# A two-helix minibinder on the GrpE helices

## The starting pose

The target is the protein GrpE from Candidatus Desantisbacteria; GrpE proteins are nucleotide exchange factors for the chaperone DnaK. All structures here are computer models, and every effect on binding is a computed estimate, not a laboratory measurement.

Target sequence: MNEKTEEKIGDNEQLRREIEEKSALCKEYLDHLVRLKAEFENFKKRADKEKLEYVKFSNADLIRQVLPVIESLEMGLGAAKSLPGAQELVKGLEMVVSELQEILESNGLTRIETKGRLFDPHVHEVVEHVEVSSSAAENEIIEEVKAGYILYGRVLCPALVKIAKKVKS

Starting binder: DDDDEIKELVKIFAEALKKLKEKLKSYRERLIEIYKEYFGDDDDDYDPDEIEELLDIIRRAQDIIYDFMRRRR

Computed backbone of the complex, before any changes:
């Protein structure tokens, strides 16, 4: 074996070792990628499920559309209370409206407090200043014109209120 | 006069309940579709119970109105 033949054999042996090393590294990377893909798919499934559960009653647009319908029912029930022929109907539907509201409240809907509280521009909207001579504080809410609601800590619709304006003596 | 006012109120109640039922049904279907899109065909793990409970309450209200109107005829 001359020097050129031995050198050619040495070069081939070094190339074989490099191929084996690269192949082992590629296999290691593929194994890691397979594990990582499986972990990512599991995490994604869990995150999507949690997001879907959070969205059940946190869809502000759906709740904004539902609340006016419930308020319409409440107004009609108020009008029907004065009709002698409607007493049984009013009693039945009042129970239904109460049950609907209880389920919504247990799922994150909260009614904004109004009467007796001081005006808070984050959750209230003024429709009228009413002159008073009582001990009511300036800007104290004296009447709720329309209910307001919070869903999961975010204001869906502000409460419409009348606030006190003290009479100048 | 009172009979006409009662009929008009019943019409308002019926339309409000029908509209509410339709909105809740659409939302329920959307939630189920989203769940199926992300998790395949395993429906046993997802049940929008709170929305179905609301729908049951609305159906009872519709029955109350129906029975009231039937008894007046």

The 73-residue binder folds as two helices joined by a loop. Helix 1 begins near the target's 83–86 loop, where E5, I6 and L9 sit. It then runs along a greasy strip: F13 meets the target's L77 and L93, L20 meets V66 and V69, and Y27 meets L62. Its far end reaches the target's L52 and K56. Helix 2 returns alongside, with the binder's L54 and I57 against L100 and I103, A61 against V96, and F68 against L89. Charge pairs flank this core: binder E50 with target K56, R60 with E99, and R71 with E88.

## The V96–I103 strip and the K56 end

When introduced into this binder, D to N at position 2 with I to V at position 57 is predicted to improve binding to the target. Binder residue 2 lies at the edge, grazing L83 and P84 before and only P84 after. V57 keeps I57's contacts with V96, E99 and L100 but gives up I103. These small changes don't explain the gain. N2 and V57 join the baseline.

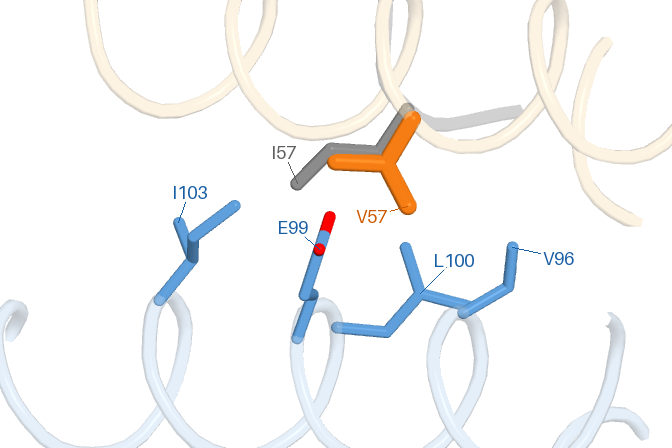
Close-up of I to V at position 57, with the old side chain gray, the new one orange and target residues V96, E99, L100 and I103 blue. The close-ups each come from a single predicted structure, whose polar contacts are dashed; only those that persist from model to model count as bonds in the text.

L to F at position 24 and Y to R at position 27 in the binder: by prediction, likely on par with the baseline. F24 still touches V66 and adds L62. Y27's side chain had bonded to the backbone of K56; R27 instead hydrogen-bonds with S58 and N59 and keeps L62. Arginine's polar end probably suits these polar neighbors, offsetting what the tyrosine gave. The baseline stands.

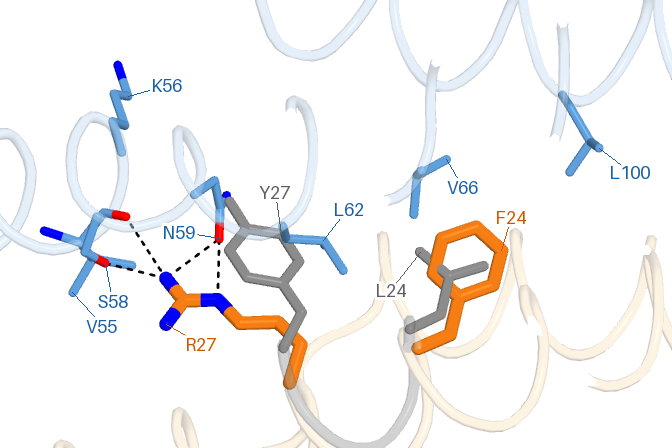
Close-up of Y to R at position 27 and L to F at position 24, with target residues V55, K56, S58, N59, L62, V66 and L100.

Predicted affinity for the target after L to Y at position 31, F to Q at position 39 and A to Y at position 61: greatly reduced. In the baseline, L31 lies against V55 and K56, F39 against K51 and L52, and the small A61 against V96. The model can't place the mutant reliably, so its new contacts can't be read. Tyrosine's bulk at position 61 may be one problem, but the three substitutions aren't separated. The baseline is unchanged.

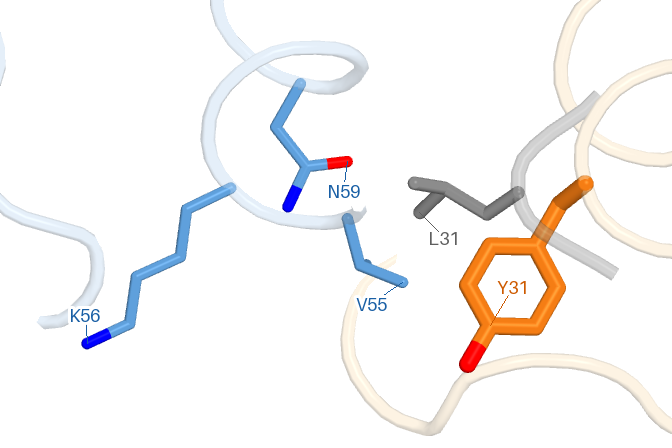
Close-up of L to Y at position 31, with target residues V55, K56 and N59.

Next comes the binder carrying Y to V at position 35 and A to N at position 61, which is predicted to fall far behind the baseline in binding the target. Y35 had covered the target's L52, and A61 its V96. Again there is no trustworthy placement to inspect. Asparagine is larger and more polar than alanine, a plausible mismatch beside V96, though the valine may share the blame. The baseline stays.

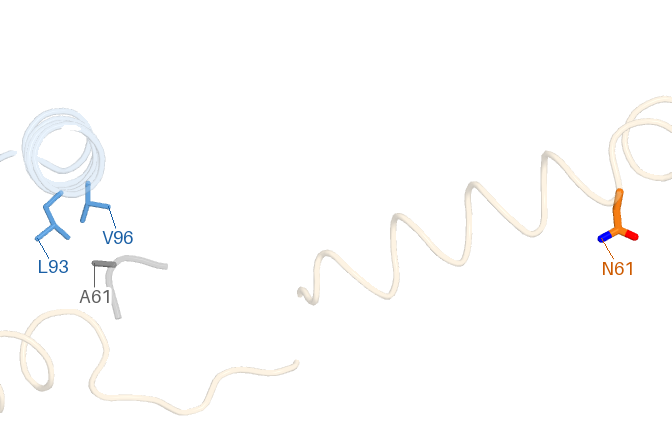
Close-up of A to N at position 61, laid onto the earlier design's pose, with target residues L93 and V96.

## The L20 strip and the top of helix 2

Versus the baseline, the mutant with L to M at position 20, I to V at position 34 and E to G at position 50 is probably an equally good binder, according to the model. M20 keeps V66, V69 and I70 and adds L100. V34 loses I34's contact with V55, and G50 has no side chain to pair with K56. The flexible, greasy methionine may help compensate for those losses. The baseline is kept.

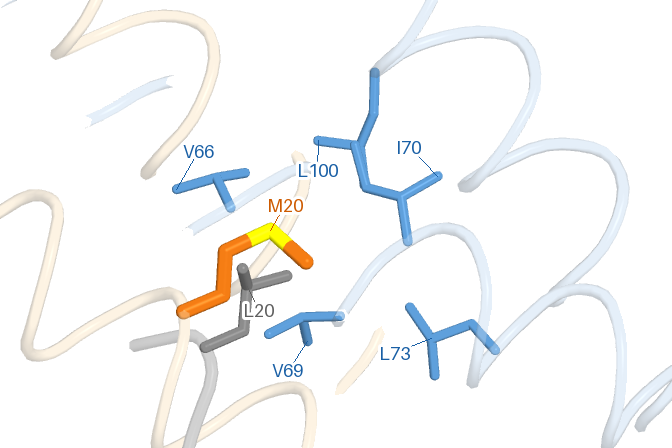
Close-up of L to M at position 20, with target residues V66, V69, I70, L73 and L100.

When introduced into this binder, R to Q at position 30, E to Q at position 50 and L to P at position 54 are together predicted to impair binding to the target. Q30 loses N59 and L62, while Q50 loses the charge pair with K56. P54 keeps I103 but drops L100 and L104. Proline commonly disrupts helices, so its place within helix 2 is a likely, though unisolated, liability. The baseline doesn't move.

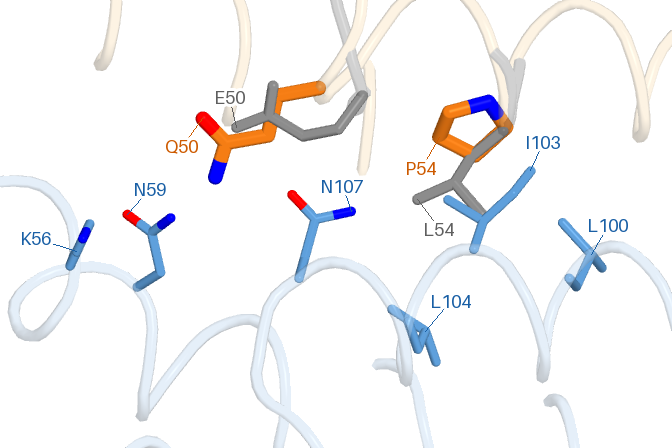
Close-up of L to P at position 54 and E to Q at position 50, with target residues K56, N59, L100, I103, L104 and N107.

Y to F at position 38, L to M at position 54 and V to I at position 57 in the binder: predicted to be about level with the baseline. M54 holds L100, I103 and L104 just as L54 did, and I57 retains V96, E99 and L100. F38 trades V55 for K51. The two helix 2 substitutions swap one greasy side chain for another of similar size, which fits the small effect. The baseline remains.

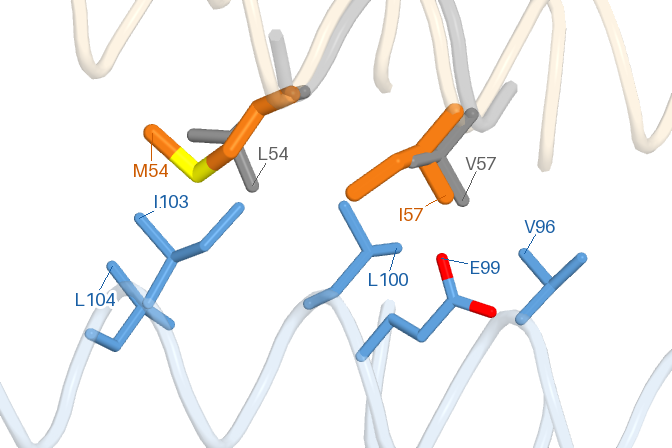
Close-up of V to I at position 57 and L to M at position 54, with target residues V96, E99, L100, I103 and L104.

## A61, I64 and the facing helix

Predicted affinity for the target after L to V at position 31 and A to I at position 61: greatly reduced. V31 only grazes V55 and loses K56, where L31 had touched both. I61 keeps V96 and even gains L93, so added contact here doesn't bring a better prediction. Isoleucine may be too bulky for alanine's place, but the shorter valine could matter too. The baseline stands.

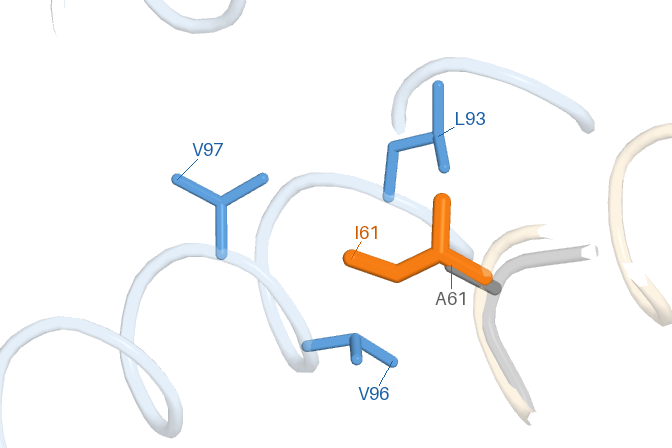
Close-up of A to I at position 61, with target residues L93, V96 and V97.

Consider the binder with L to V at position 54 and I to F at position 64, which is predicted to do far worse than the baseline at binding the target. V54 holds L100 and I103 but loses L104. F64 spreads from G92 alone to E88, L89, G92 and L93. Crowding by the larger ring is possible, yet the contacts don't settle the cause. The baseline is retained.

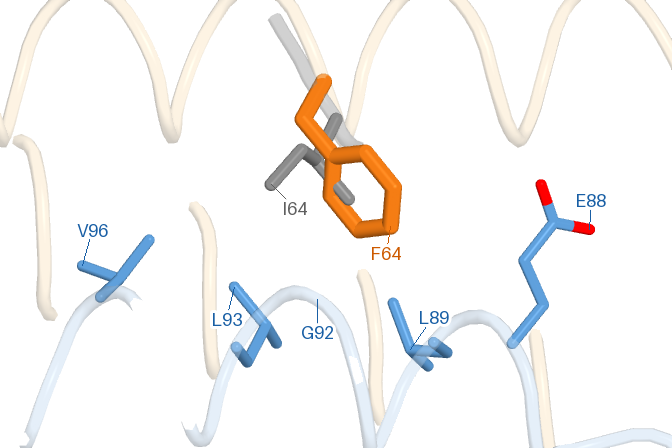
Close-up of I to F at position 64, with target residues E88, L89, G92, L93 and V96.

## Helix 1 from the loop to the far end

Versus the baseline, the mutant with L to F at position 9, L to V at position 24 and F to M at position 39 is probably an equally good binder, again by prediction. F9 leaves L83 but reaches L77, A80, L89 and L93. V24 barely meets V66, and M39 keeps K51 without L52. The larger aromatic ring at position 9 may balance the thinner contacts elsewhere. The baseline is untouched.

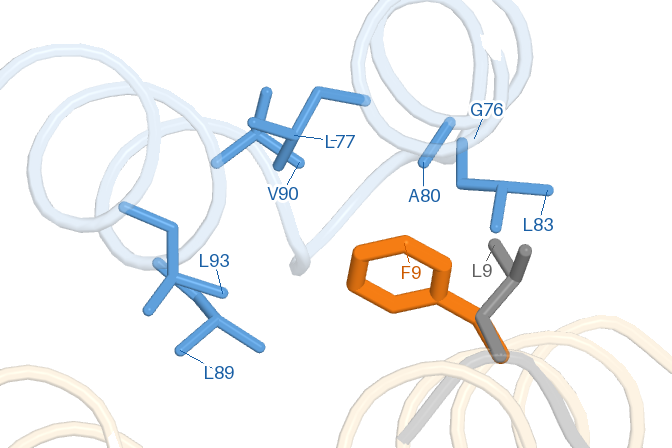
Close-up of L to F at position 9, with target residues G76, L77, A80, L83, L89, V90 and L93.

When introduced into this binder, R to N at position 30, Y to D at position 46 and L to V at position 54 are together predicted to impair binding to the target severely. N30 loses N59 and L62, D46 loses L52, and V54 loses L104. Aspartate puts a charge where an aromatic ring had covered a leucine, a likely part of the trouble. No single substitution can be blamed, and the baseline holds.

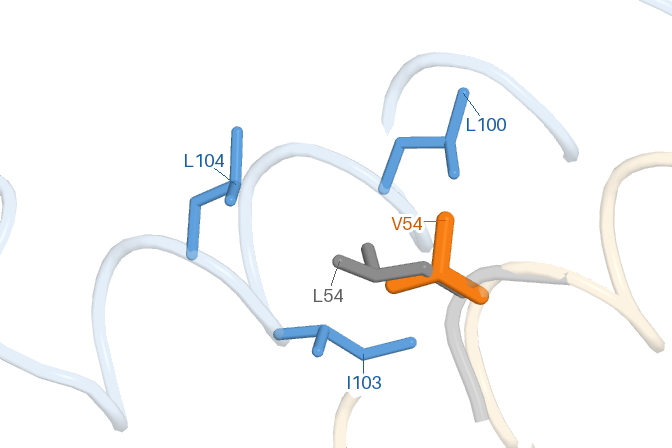
Close-up of L to V at position 54, with target residues L100, I103 and L104.

V to L at position 10, Y to S at position 27 and L to D at position 31 in the binder: predicted to be a much poorer binder than the baseline. V10 had only brushed L89. Y27 had bonded to the backbone of K56 and lain on N59, L62 and I63, while L31 had covered V55 and K56. No reliable pose emerges for the mutant. A charged aspartate probably suits V55 poorly, but its share is unknown. The baseline persists.

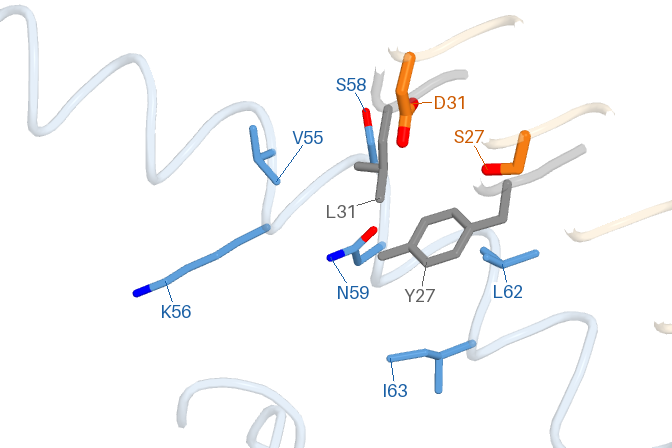
Close-up of Y to S at position 27 and L to D at position 31, with target residues V55, K56, S58, N59, L62 and I63.

Predicted affinity for the target after F to Y at position 13, L to F at position 17 and I to V at position 58: essentially unchanged. Y13's side chain bonds to the backbone of L73 and L77, and its ring keeps L77 and L93 but not G76 or L89. F17 gains L93 and V96 beside L73, and V58 still just grazes L100. Position 13 stays aromatic, which may be why little is lost. The baseline is the same.

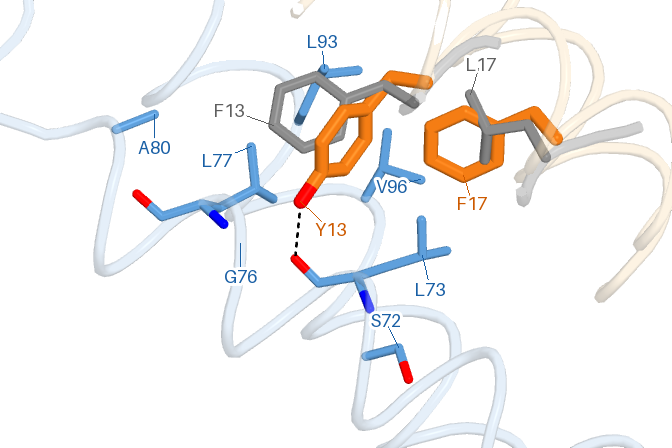
Close-up of F to Y at position 13 and L to F at position 17, with target residues S72, L73, G76, L77, A80, L93 and V96.

## L20, position 34 and the flanks

Now take the binder carrying L to I at position 20 and F to H at position 39, which is predicted to bind the target less well than the baseline. I20 keeps V66 and V69 but loses I70, and H39 keeps K51 but loses L52. Histidine is more polar than phenylalanine, so it may suit L52 less, though the two effects aren't separated. The baseline is not replaced.

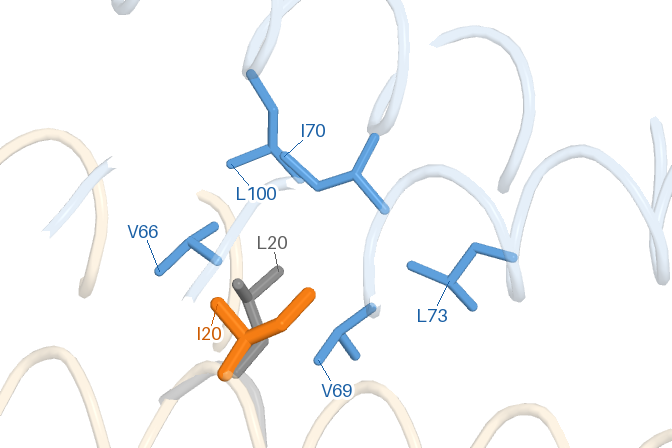
Close-up of L to I at position 20, with target residues V66, V69, I70, L73 and L100.

Versus the baseline, the mutant with I to K at position 34, F to W at position 68 and R to H at position 71 is probably a much weaker binder, on the model's estimate. K34 makes no steady contact where I34 had met V55. W68 still covers L89, but H71 loses R71's charge pair with E88. That lost pairing may contribute, although the combination hides its weight. The baseline carries on.

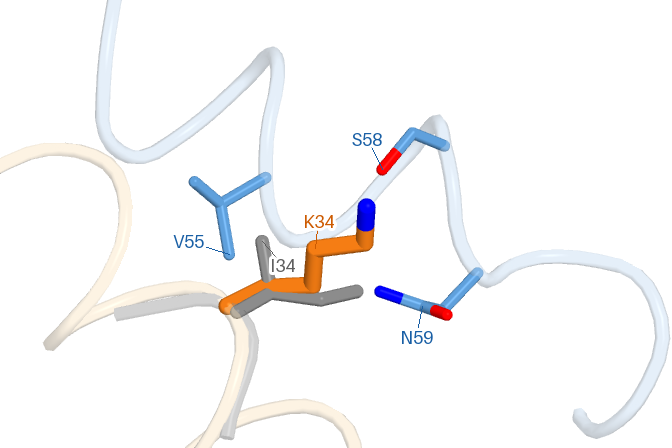
Close-up of I to K at position 34, with target residues V55, S58 and N59.

When introduced into this binder, F to W at position 13, I to E at position 34 and E to L at position 50 are together predicted to improve binding to the target. W13 keeps F13's partners, G76, L77, L89 and L93, and adds L73. E34 exchanges V55 for a hydrogen bond with Y54. L50 gives up the K56 pair for N59, L62 and N107. The whole pose shifts, so credit can't be divided; more greasy surface against leucines may help. W13, E34 and L50 enter the baseline.

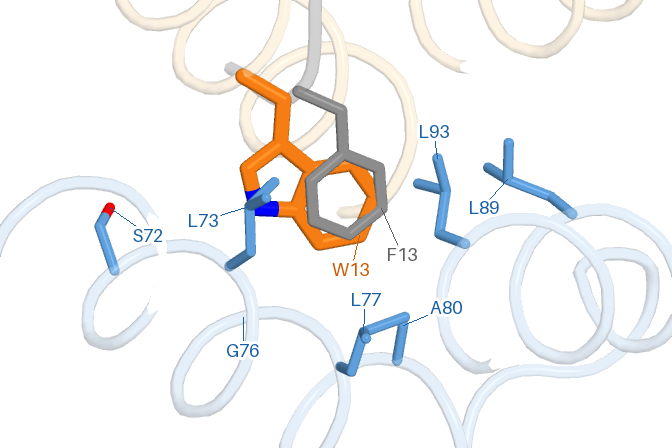
Close-up of F to W at position 13, with target residues S72, L73, G76, L77, A80, L89 and L93.

## Positions 13, 16 and 27

W to F at position 13 and A to N at position 16 in the binder: by prediction, likely equal to the baseline. F13 loses L89 but holds L73, G76, L77 and L93. N16 lies against L73, where A16 had no steady partner. Keeping an aromatic ring at position 13 probably preserves most of what matters there. The baseline keeps W13 and A16.

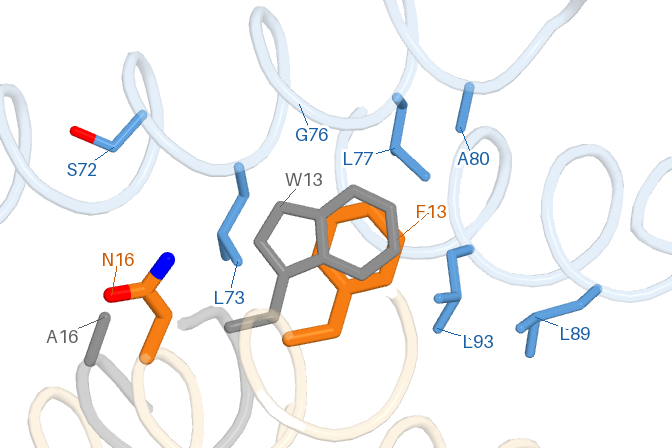
Close-up of W to F at position 13 and A to N at position 16, with target residues S72, L73, G76, L77, A80, L89 and L93.

Predicted affinity for the target after W to F at position 13, A to N at position 16 and Y to R at position 27: much the same. F13 keeps G76, L77 and L93 but loses L73 and L89, while N16 only grazes V69 and S72. R27 keeps Y27's contact with L62 and forms a salt bridge with D61. That pairing of opposite charges may offset the lost contacts. The baseline is again unchanged.

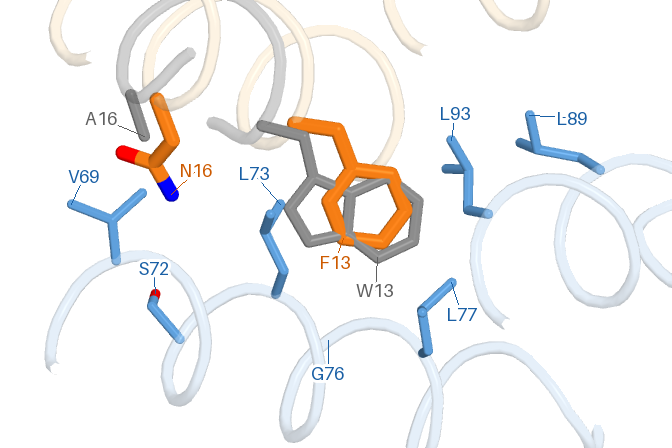
Close-up of W to F at position 13 and A to N at position 16 in the mutant that also carries Y to R at position 27, with target residues V69, S72, L73, G76, L77, L89 and L93.

## The final complex

The best design by prediction carries N2, W13, E34, L50 and V57. It is predicted to bind better than the starting design, and its modelled interface is confident.

Final binder: DNDDEIKELVKIWAEALKKLKEKLKSYRERLIEEYKEYFGDDDDDYDPDLIEELLDVIRRAQDIIYDFMRRRR

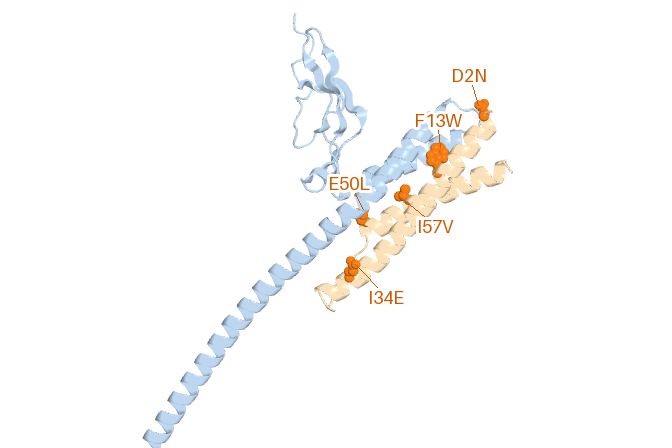
The whole final complex, with the target pale blue, the binder pale orange and the side chains that differ from the start shown as orange spheres.

## What this target wants from a binder

The predictions favor a continuous greasy face on both helices, with polar partners at its edges. On helix 1, position 13 wants an aromatic side chain against L77 and L93; phenylalanine, tyrosine and tryptophan all appear workable. Position 20 accepts leucine or methionine along V66 and V69, while isoleucine appears only in a weaker pair. Leucine looks safest at position 31: tyrosine, valine and aspartate all occur in much poorer mutants, always with other substitutions.

On helix 2, position 54 favors leucine or methionine against L100 and I103; valine and proline appear only in losing combinations. Position 57 tolerates valine or isoleucine. Position 61 is best left as alanine beside V96, since asparagine, isoleucine and tyrosine each accompany a large predicted loss, though none was tested alone.

At the edges, position 27 can be tyrosine or arginine, near L62 and D61. Glutamate at position 34 and leucine at position 50 belong to the improved design, but their separate value is unknown. The safest course is to avoid bulk at position 61, proline within helix 2 and charge in place of greasy contacts, and to remember that more contacts don't guarantee a better prediction.